Side-chain swaps in a minibinder against a Burkholderia gladioli repressor

The binder covered a largely helical surface of the putative homoprotocatechuate degradative operon repressor from Burkholderia gladioli, where charged side chains lay among aromatic and aliphatic ones. Every structure and binding effect described here was computed, not measured.

Target sequence: MLAPIRSILNEFSLTEQQWRIISVLAHDDADGLGPGQIAKQCCILHPSLTGILRRLERDGVITREISNIDSRRQLIQLTARGRRLFLMISDRMEVRYRLIEEVYGRENLQNVFAALHGLKG

Starting 71-residue minibinder: EEALFRIAKRFLSEEQYQLFKFDYRDFKWIRNRRGGYSEKEIMIHFALYFFIDSLGDEEAFKRFIREFINA

Here is the predicted structure of the unmutated complex.
Amino acid sequence: MLAPIRSILNEFSLTEQQWRIISVLAHDDADGLGPGQIAKQCCILHPSLTGILRRLERDGVITREISNIDSRRQLIQLTARGRRLFLMISDRMEVRYRLIEEVYGRENLQNVFAALHGLKG
Amino acid sequence: EEALFRIAKRFLSEEQYQLFKFDYRDFKWIRNRRGGYSEKEIMIHFALYFFIDSLGDEEAFKRFIREFINA
């Protein structure tokens, strides 16, 4: 089971690959990323990336801009809608992370420390 | 962080390891935006999330933590 996160993504009708692209763009310093950088950072094959980007652009999640540094390069950025979507999903993930810490962390860390100290009796 | 990824690579398939690396970035960002966590705390809590919640493998978590603490 790869996760509670996939369930969260399904609620927003997003695939894991779409989420990876949204996340990478949200973490960028606002300059945007080229398609090659996105493929590399998201571990997505270039042929697959083209269709994914087209869908995200169609849905108003990303835009394509011409690079201020190199006018021959495209820079892909999140739209305002894309950024709001990122934050909504991140908030859902944070709730899940806190739940894990409260329930699993205390119990498992205590058990791990007890096992490491090893009562040989 | 290098110890985190080095140790995780030994426990995970290549596919799982790539997910581990990707998920860590999101986890770290989410935790840092509110502050109050040391780098080591973030790494330990991420391992809890990934091995226990994501993979469902408590034994892998225990072995990972043992090695990570000693690294």

Each round made one or two swaps in the incumbent, the best binder so far, and was judged against it. Swaps were carried forward only where stated.

Round 1. Leu19 to Gln in helix 2 was paired with Ser54 to Glu in helix 3. The leucine had grazed target Glu16 and Arg20, and the serine target Leu2. The pair was predicted to improve binding and was carried forward. Gln19 hydrogen-bonded to both Glu16 and Arg20, Glu54 brushed target Ala3, and binder Ile69 gained contact with target Leu116. An amide plausibly suited those charged neighbours better than leucine, although neither swap was tested alone.

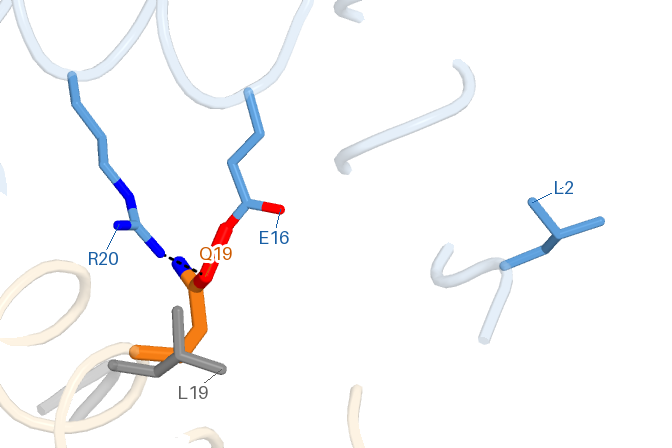
Leu19 to Gln, with the old side chain gray, the new one orange, and target Leu2, Glu16 and Arg20 blue. Each close-up shows one of several predicted models, with close polar atoms joined by dashes; some don't hold up in repeat predictions, and the text doesn't count them.

Round 2. Phe27 to Arg replaced a helix 2 ring that rested on target Tyr97, while Lys40 to Met changed a helix 3 residue without a lasting contact. The combination was predicted to be very damaging. No reliable bound arrangement emerged, possibly because a charge had displaced aromatic packing.

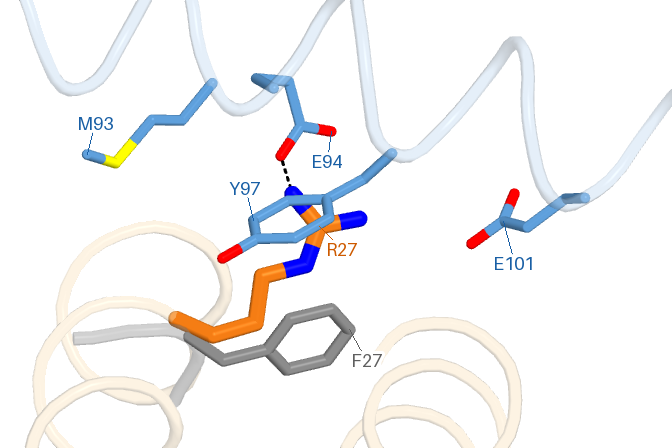
Phe27 to Arg, with target Met93, Glu94, Tyr97 and Glu101.

Round 3. Arg34 to Leu in helix 2 accompanied Leu55 to Gly in helix 3. Arg34 had formed a salt bridge with target Glu94, close to the like charge of target Arg98; Leu55 had no regular target partner. A far weaker binder was expected, and the complex could not be modelled with confidence. The missing bridge may have mattered, or glycine may have loosened the helix.

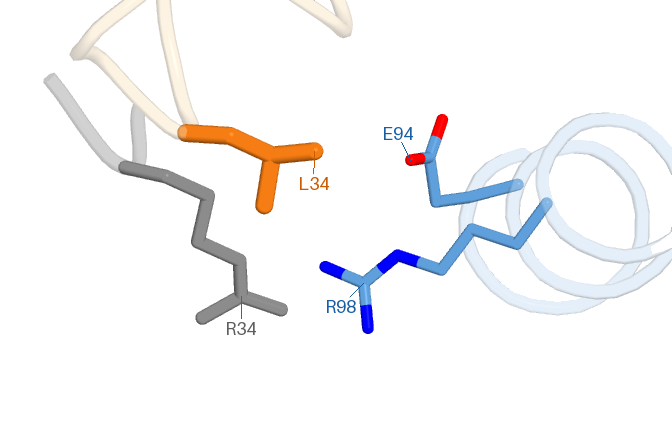
Arg34 to Leu, with target Glu94 and Arg98.

Round 4. Asp26 to Glu lengthened a helix 2 side chain that hydrogen-bonded to target Trp19, Ser23 and His27, and Leu55 to Lys added a charge outside the interface. Together they were predicted to impair binding. Glu26 still touched Ser23 but bonded only to His27, which lost its contact with binder Arg25. The extra methylene may have pushed the carboxylate out of register.

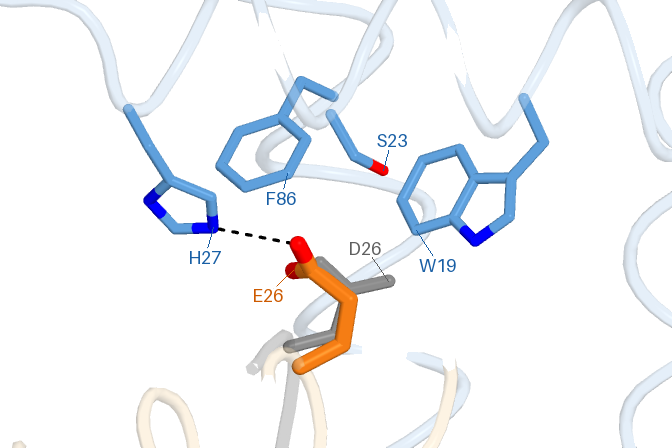
Asp26 to Glu, with target Trp19, Ser23, His27 and Phe86.

Round 5. Arg25 to Phe altered a helix 2 residue lying against target His27. This swap was predicted to be harmful. The ring kept that contact, and helix 3 gained packing against target Val112 and Phe113, while binder Asp53 left target Pro4. These contacts did not clearly explain the decline.

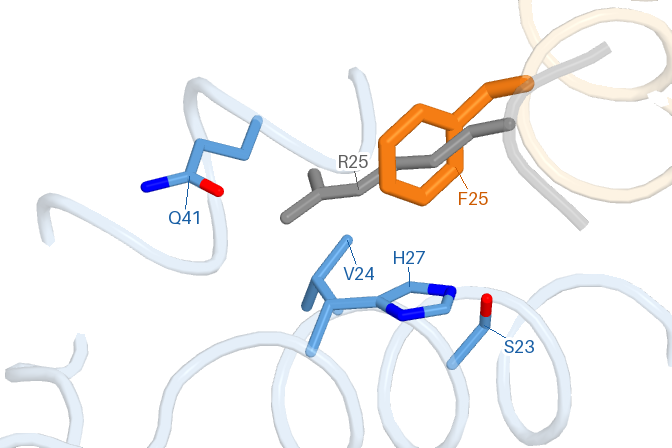
Arg25 to Phe, with target Ser23, Val24, His27 and Gln41.

Round 6. Phe27 to Arg, at the contact with target Tyr97, was combined with Glu54 to Lys, which reversed a charge grazing target Ala3. The swaps were predicted to impair binding severely, and the binder's placement was uncertain. Its resemblance to round 2 pointed to Arg27, without isolating it.

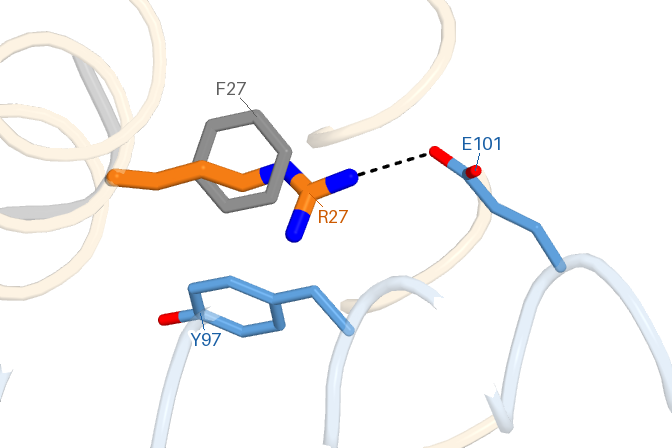
Phe27 to Arg, with target Tyr97 and Glu101.

Round 7. Trp29 to Asn and Arg34 to Asn shortened two helix 2 residues. The tryptophan had covered target His27 and Phe86, and the arginine had paired with target Glu94. The variant was expected to be a weaker binder. Asn29 hydrogen-bonded to His27 but missed Phe86, and Asn34 scarcely reached Glu94, which binder Arg31 now bridged. Binder Arg25 and Asp26 also lost interactions with His27. Reduced aromatic packing probably contributed.

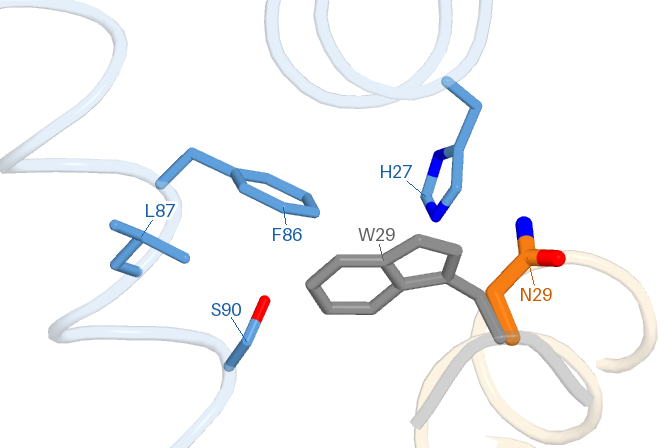
Trp29 to Asn, with target His27, Phe86, Leu87 and Ser90.

Round 8. Asp26 to Glu, at the hydrogen bonds to target Trp19, Ser23 and His27, came with Lys40 to Ser, outside the interface. The pair was predicted to be damaging. Glu26 lay against target Trp19, His27 and Phe86 but again bonded only to His27, suggesting that this packing did not repay the lost bonds.

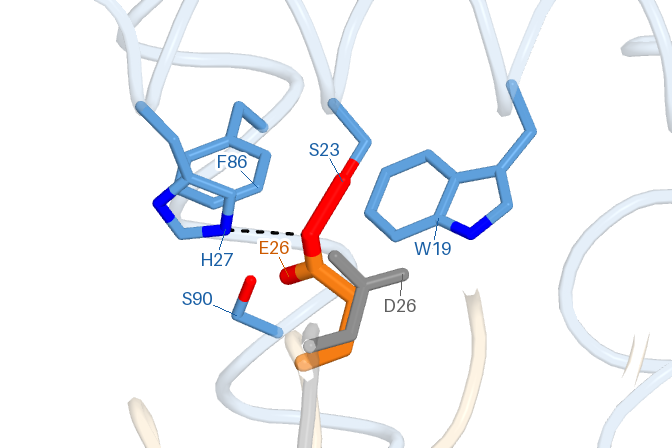
Asp26 to Glu, with target Trp19, Ser23, His27, Phe86 and Ser90.

Round 9. Phe27 to Tyr added a hydroxyl to the ring facing target Tyr97. It was predicted to be tolerated, with no clear gain, so the incumbent stayed. Tyr27 preserved the packing and, along with binder Tyr37, hydrogen-bonded to target Glu101. The ring seemed to be what counted, perhaps because the new bonds merely replaced bonds to water.

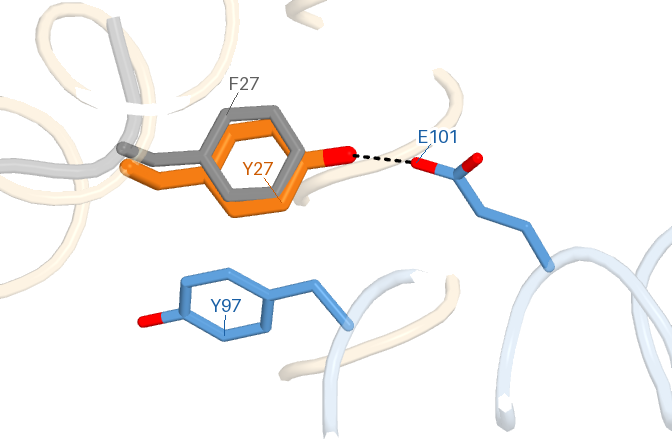
Phe27 to Tyr, with target Tyr97 and Glu101.

Round 10. Arg34 to Lys changed the salt-bridge partner of target Glu94, and Ile65 to Phe enlarged a helix 4 residue touching target Val112. Predicted binding was essentially unchanged. Lys34 lost the bridge and remained near target Arg98, while Phe65 spanned target Val112 and Leu116. Either the effects cancelled or both were small.

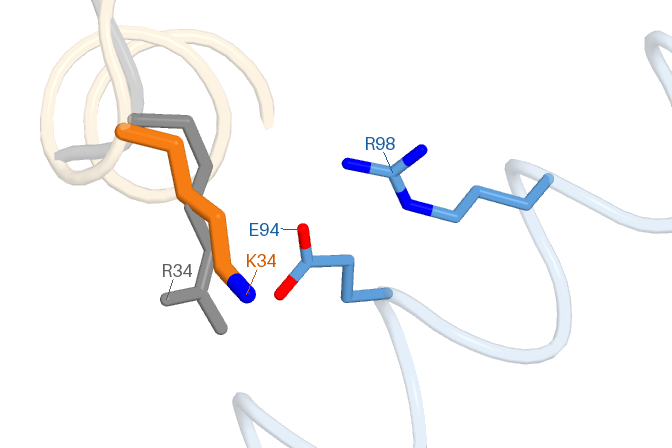
Arg34 to Lys, with target Glu94 and Arg98.

Round 11. Phe22 to Ile removed a helix 2 ring from target Arg20, Ser23 and Val24, and Glu54 to Phe replaced the acid beside target Ala3. The result was expected to be a weaker binder. Ile22 reached only Arg20, and Phe54 found no consistent partner. The smaller, branched isoleucine probably covered this patch less well, though losing the acid may also have counted.

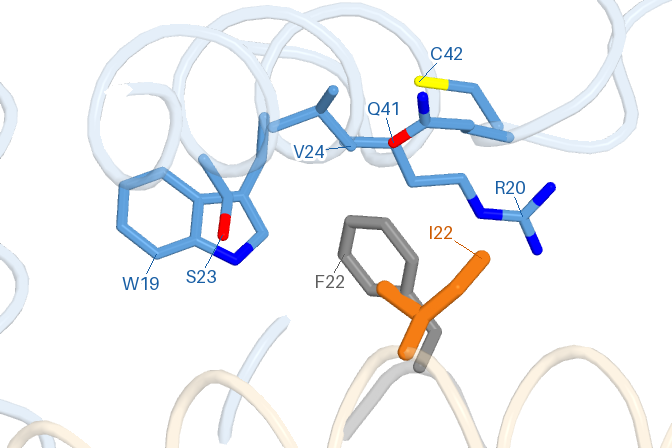
Phe22 to Ile, with target Trp19, Arg20, Ser23, Val24, Gln41 and Cys42.

Round 12. Phe27 to Asp and Arg31 to Ile altered successive turns of helix 2. Phe27 had touched target Tyr97, and Arg31 had bridged to target Glu101 near target Arg98. The change was predicted to be very harmful, leaving no trustworthy model of the complex. Removing a ring and a salt bridge while adding an acid near Glu101 was a plausible cause.

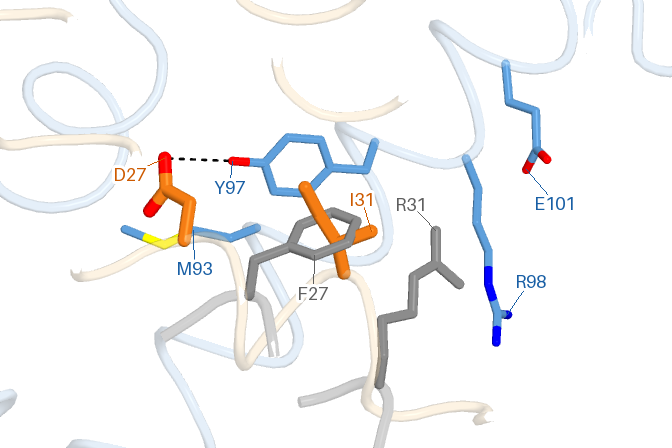
Phe27 to Asp and Arg31 to Ile, with target Met93, Tyr97, Arg98 and Glu101.

Round 13. Asp26 to Glu was joined by Leu48 to Arg in helix 3. The aspartate had bonded to target Trp19, Ser23 and His27, and the leucine had nestled among target Ile100, Tyr104 and Leu109. These swaps were predicted to impair binding. Glu26 kept only the His27 bond, Arg48 lost Ile100, and binder Asp53 parted from target Pro4, Arg96 and Ile100. Fewer hydrogen bonds and a charge on a nonpolar patch could each have contributed.

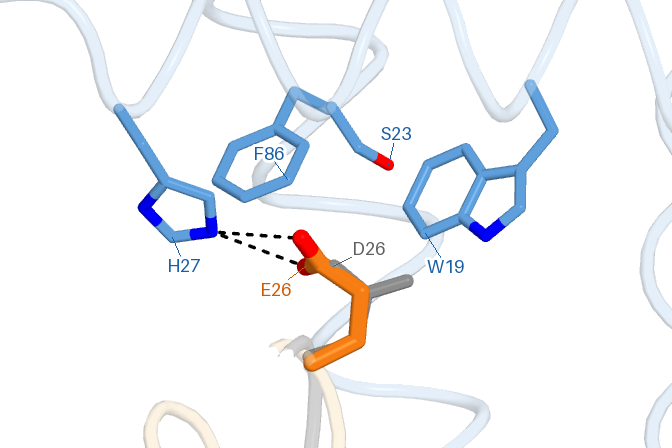
Asp26 to Glu, with target Trp19, Ser23, His27 and Phe86.

Round 14. Leu48 to Gly and Ile52 to Leu changed two helix 3 residues that shared target Tyr104, with Leu48 also meeting target Ile100 and Leu109. This design was expected to be a much weaker binder and could not be placed reliably. Glycine probably left a hydrophobic gap and made the helix more flexible, although its effect was not separated from that of Leu52.

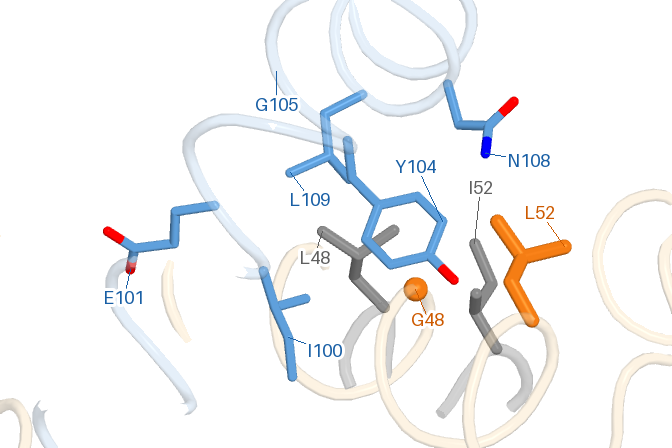
Leu48 to Gly and Ile52 to Leu, with target residues including Ile100, Tyr104 and Leu109.

Round 15. Tyr49 to Phe took the hydroxyl off a helix 3 ring lying against target Ile5 and Tyr97. Predicted to be advantageous, the swap entered the incumbent. Phe49 kept both contacts, while binder Glu41 and Ile44 gained packing against target Phe113 and Val112, respectively. This mostly nonpolar site may have preferred a ring with no hydroxyl to strip of water.

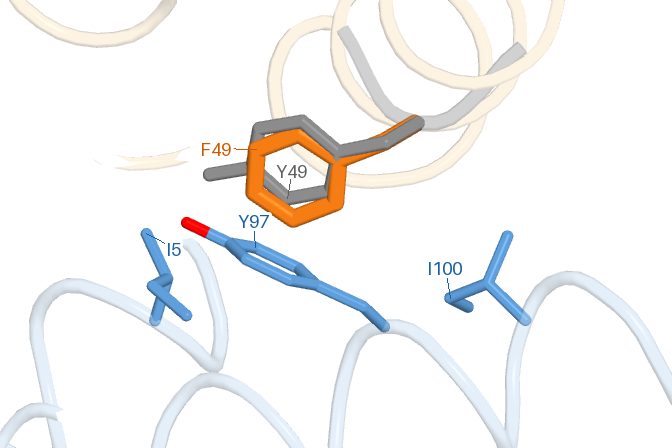
Tyr49 to Phe, with target Ile5, Tyr97 and Ile100.

Round 16. Glu54 to Asp shortened a side chain that, in the new incumbent, touched target Ile5 and formed a salt bridge with target Arg6. The swap was predicted to be highly damaging. Asp54 only skimmed target Ala3, binder Phe49 shifted from target Ile5 toward Ile100 and Glu101, and binder His45 lost its packing against Glu101. With charge unchanged, reach was the likely difference.

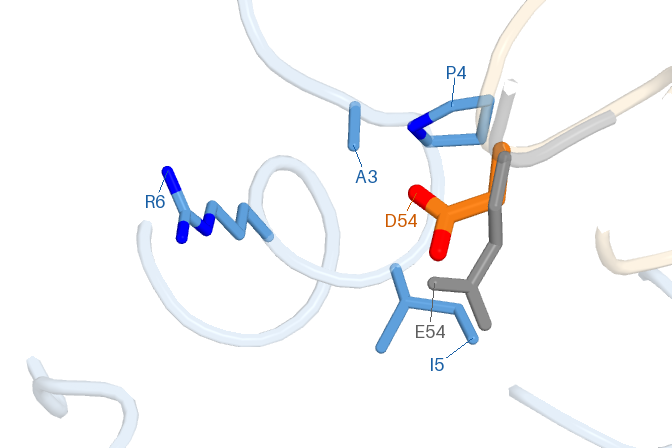
Glu54 to Asp, with target Ala3, Pro4, Ile5 and Arg6.

Round 17. Met43 to His in helix 3 and Phe68 to Tyr in helix 4 changed residues with no persistent target contact. The pair was predicted to be helpful and was kept. Neither new residue engaged the target, and binder His45 lost a hydrogen bond to target Glu101, so the contacts left the gain unexplained.

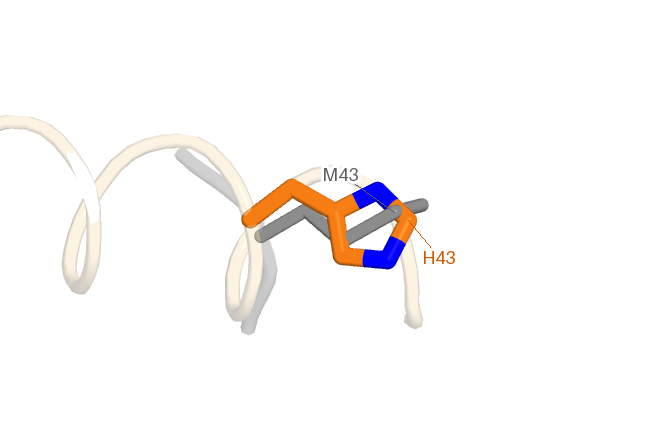
Met43 to His, with no target residue near enough to draw.

Round 18. Asp23 to Tyr and Asp26 to His replaced two helix 2 acids. Asp23 had bridged to target Arg6 near the like-charged target Glu16, and Asp26 had bonded to target Trp19 and Ser23. The swaps were predicted to be harmless but offered no clear gain, and the incumbent stood. Tyr23 touched target Ile5 and hydrogen-bonded to Glu16, while His26 met target Trp19 and Phe86 and bonded to target Ser90. New interactions apparently offset those lost.

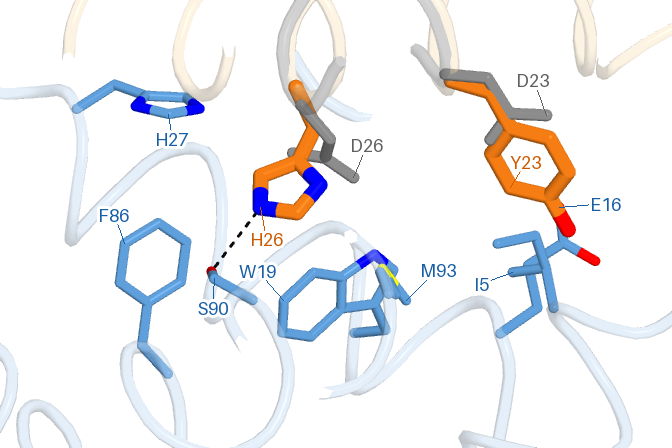
Asp23 to Tyr and Asp26 to His, with target residues including Ile5, Glu16, Trp19, Phe86 and Ser90.

The best design came from round 17 and carried Leu19 to Gln, Met43 to His, Tyr49 to Phe, Ser54 to Glu and Phe68 to Tyr. It was expected to be a far stronger binder than the start, and its interface was modelled with confidence.

Final sequence: EEALFRIAKRFLSEEQYQQFKFDYRDFKWIRNRRGGYSEKEIHIHFALFFFIDELGDEEAFKRFIREYINA

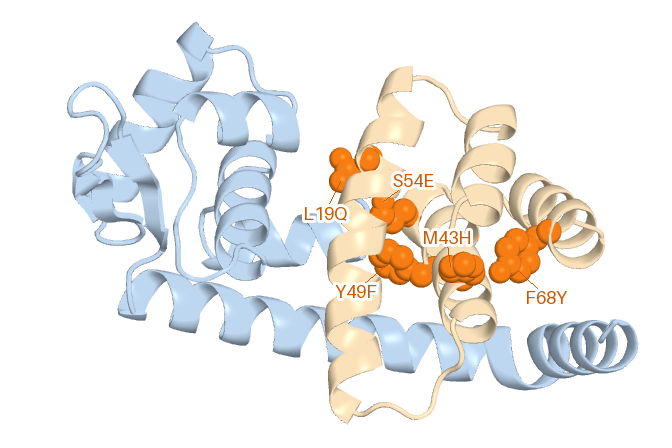
The final complex, with the target pale blue, the binder pale orange and side chains that differ from the start as orange spheres.

Along binder helix 2, the predictions favored aromatic residues at 22, 27 and 29, facing target Arg20, Tyr97 and Phe86, respectively, with either Phe or Tyr serving at 27. They also favored hydrogen-bonding groups nearby: Gln19 for target Glu16 and Arg20, and Asp26 for target Trp19 and Ser23, although His26 was tolerated alongside Tyr23. On helix 3, they favored nonpolar Leu48 against target Ile100, Tyr104 and Leu109, Phe49 against target Ile5 and Tyr97, and a glutamate at 54 long enough to reach target Arg6. Single swaps argued against binder Phe25 and Asp54. Paired swaps argued, less directly, against a charge at 27 or 48, glutamate at 26, smaller residues at 22 or 29, and glycine within helix 3.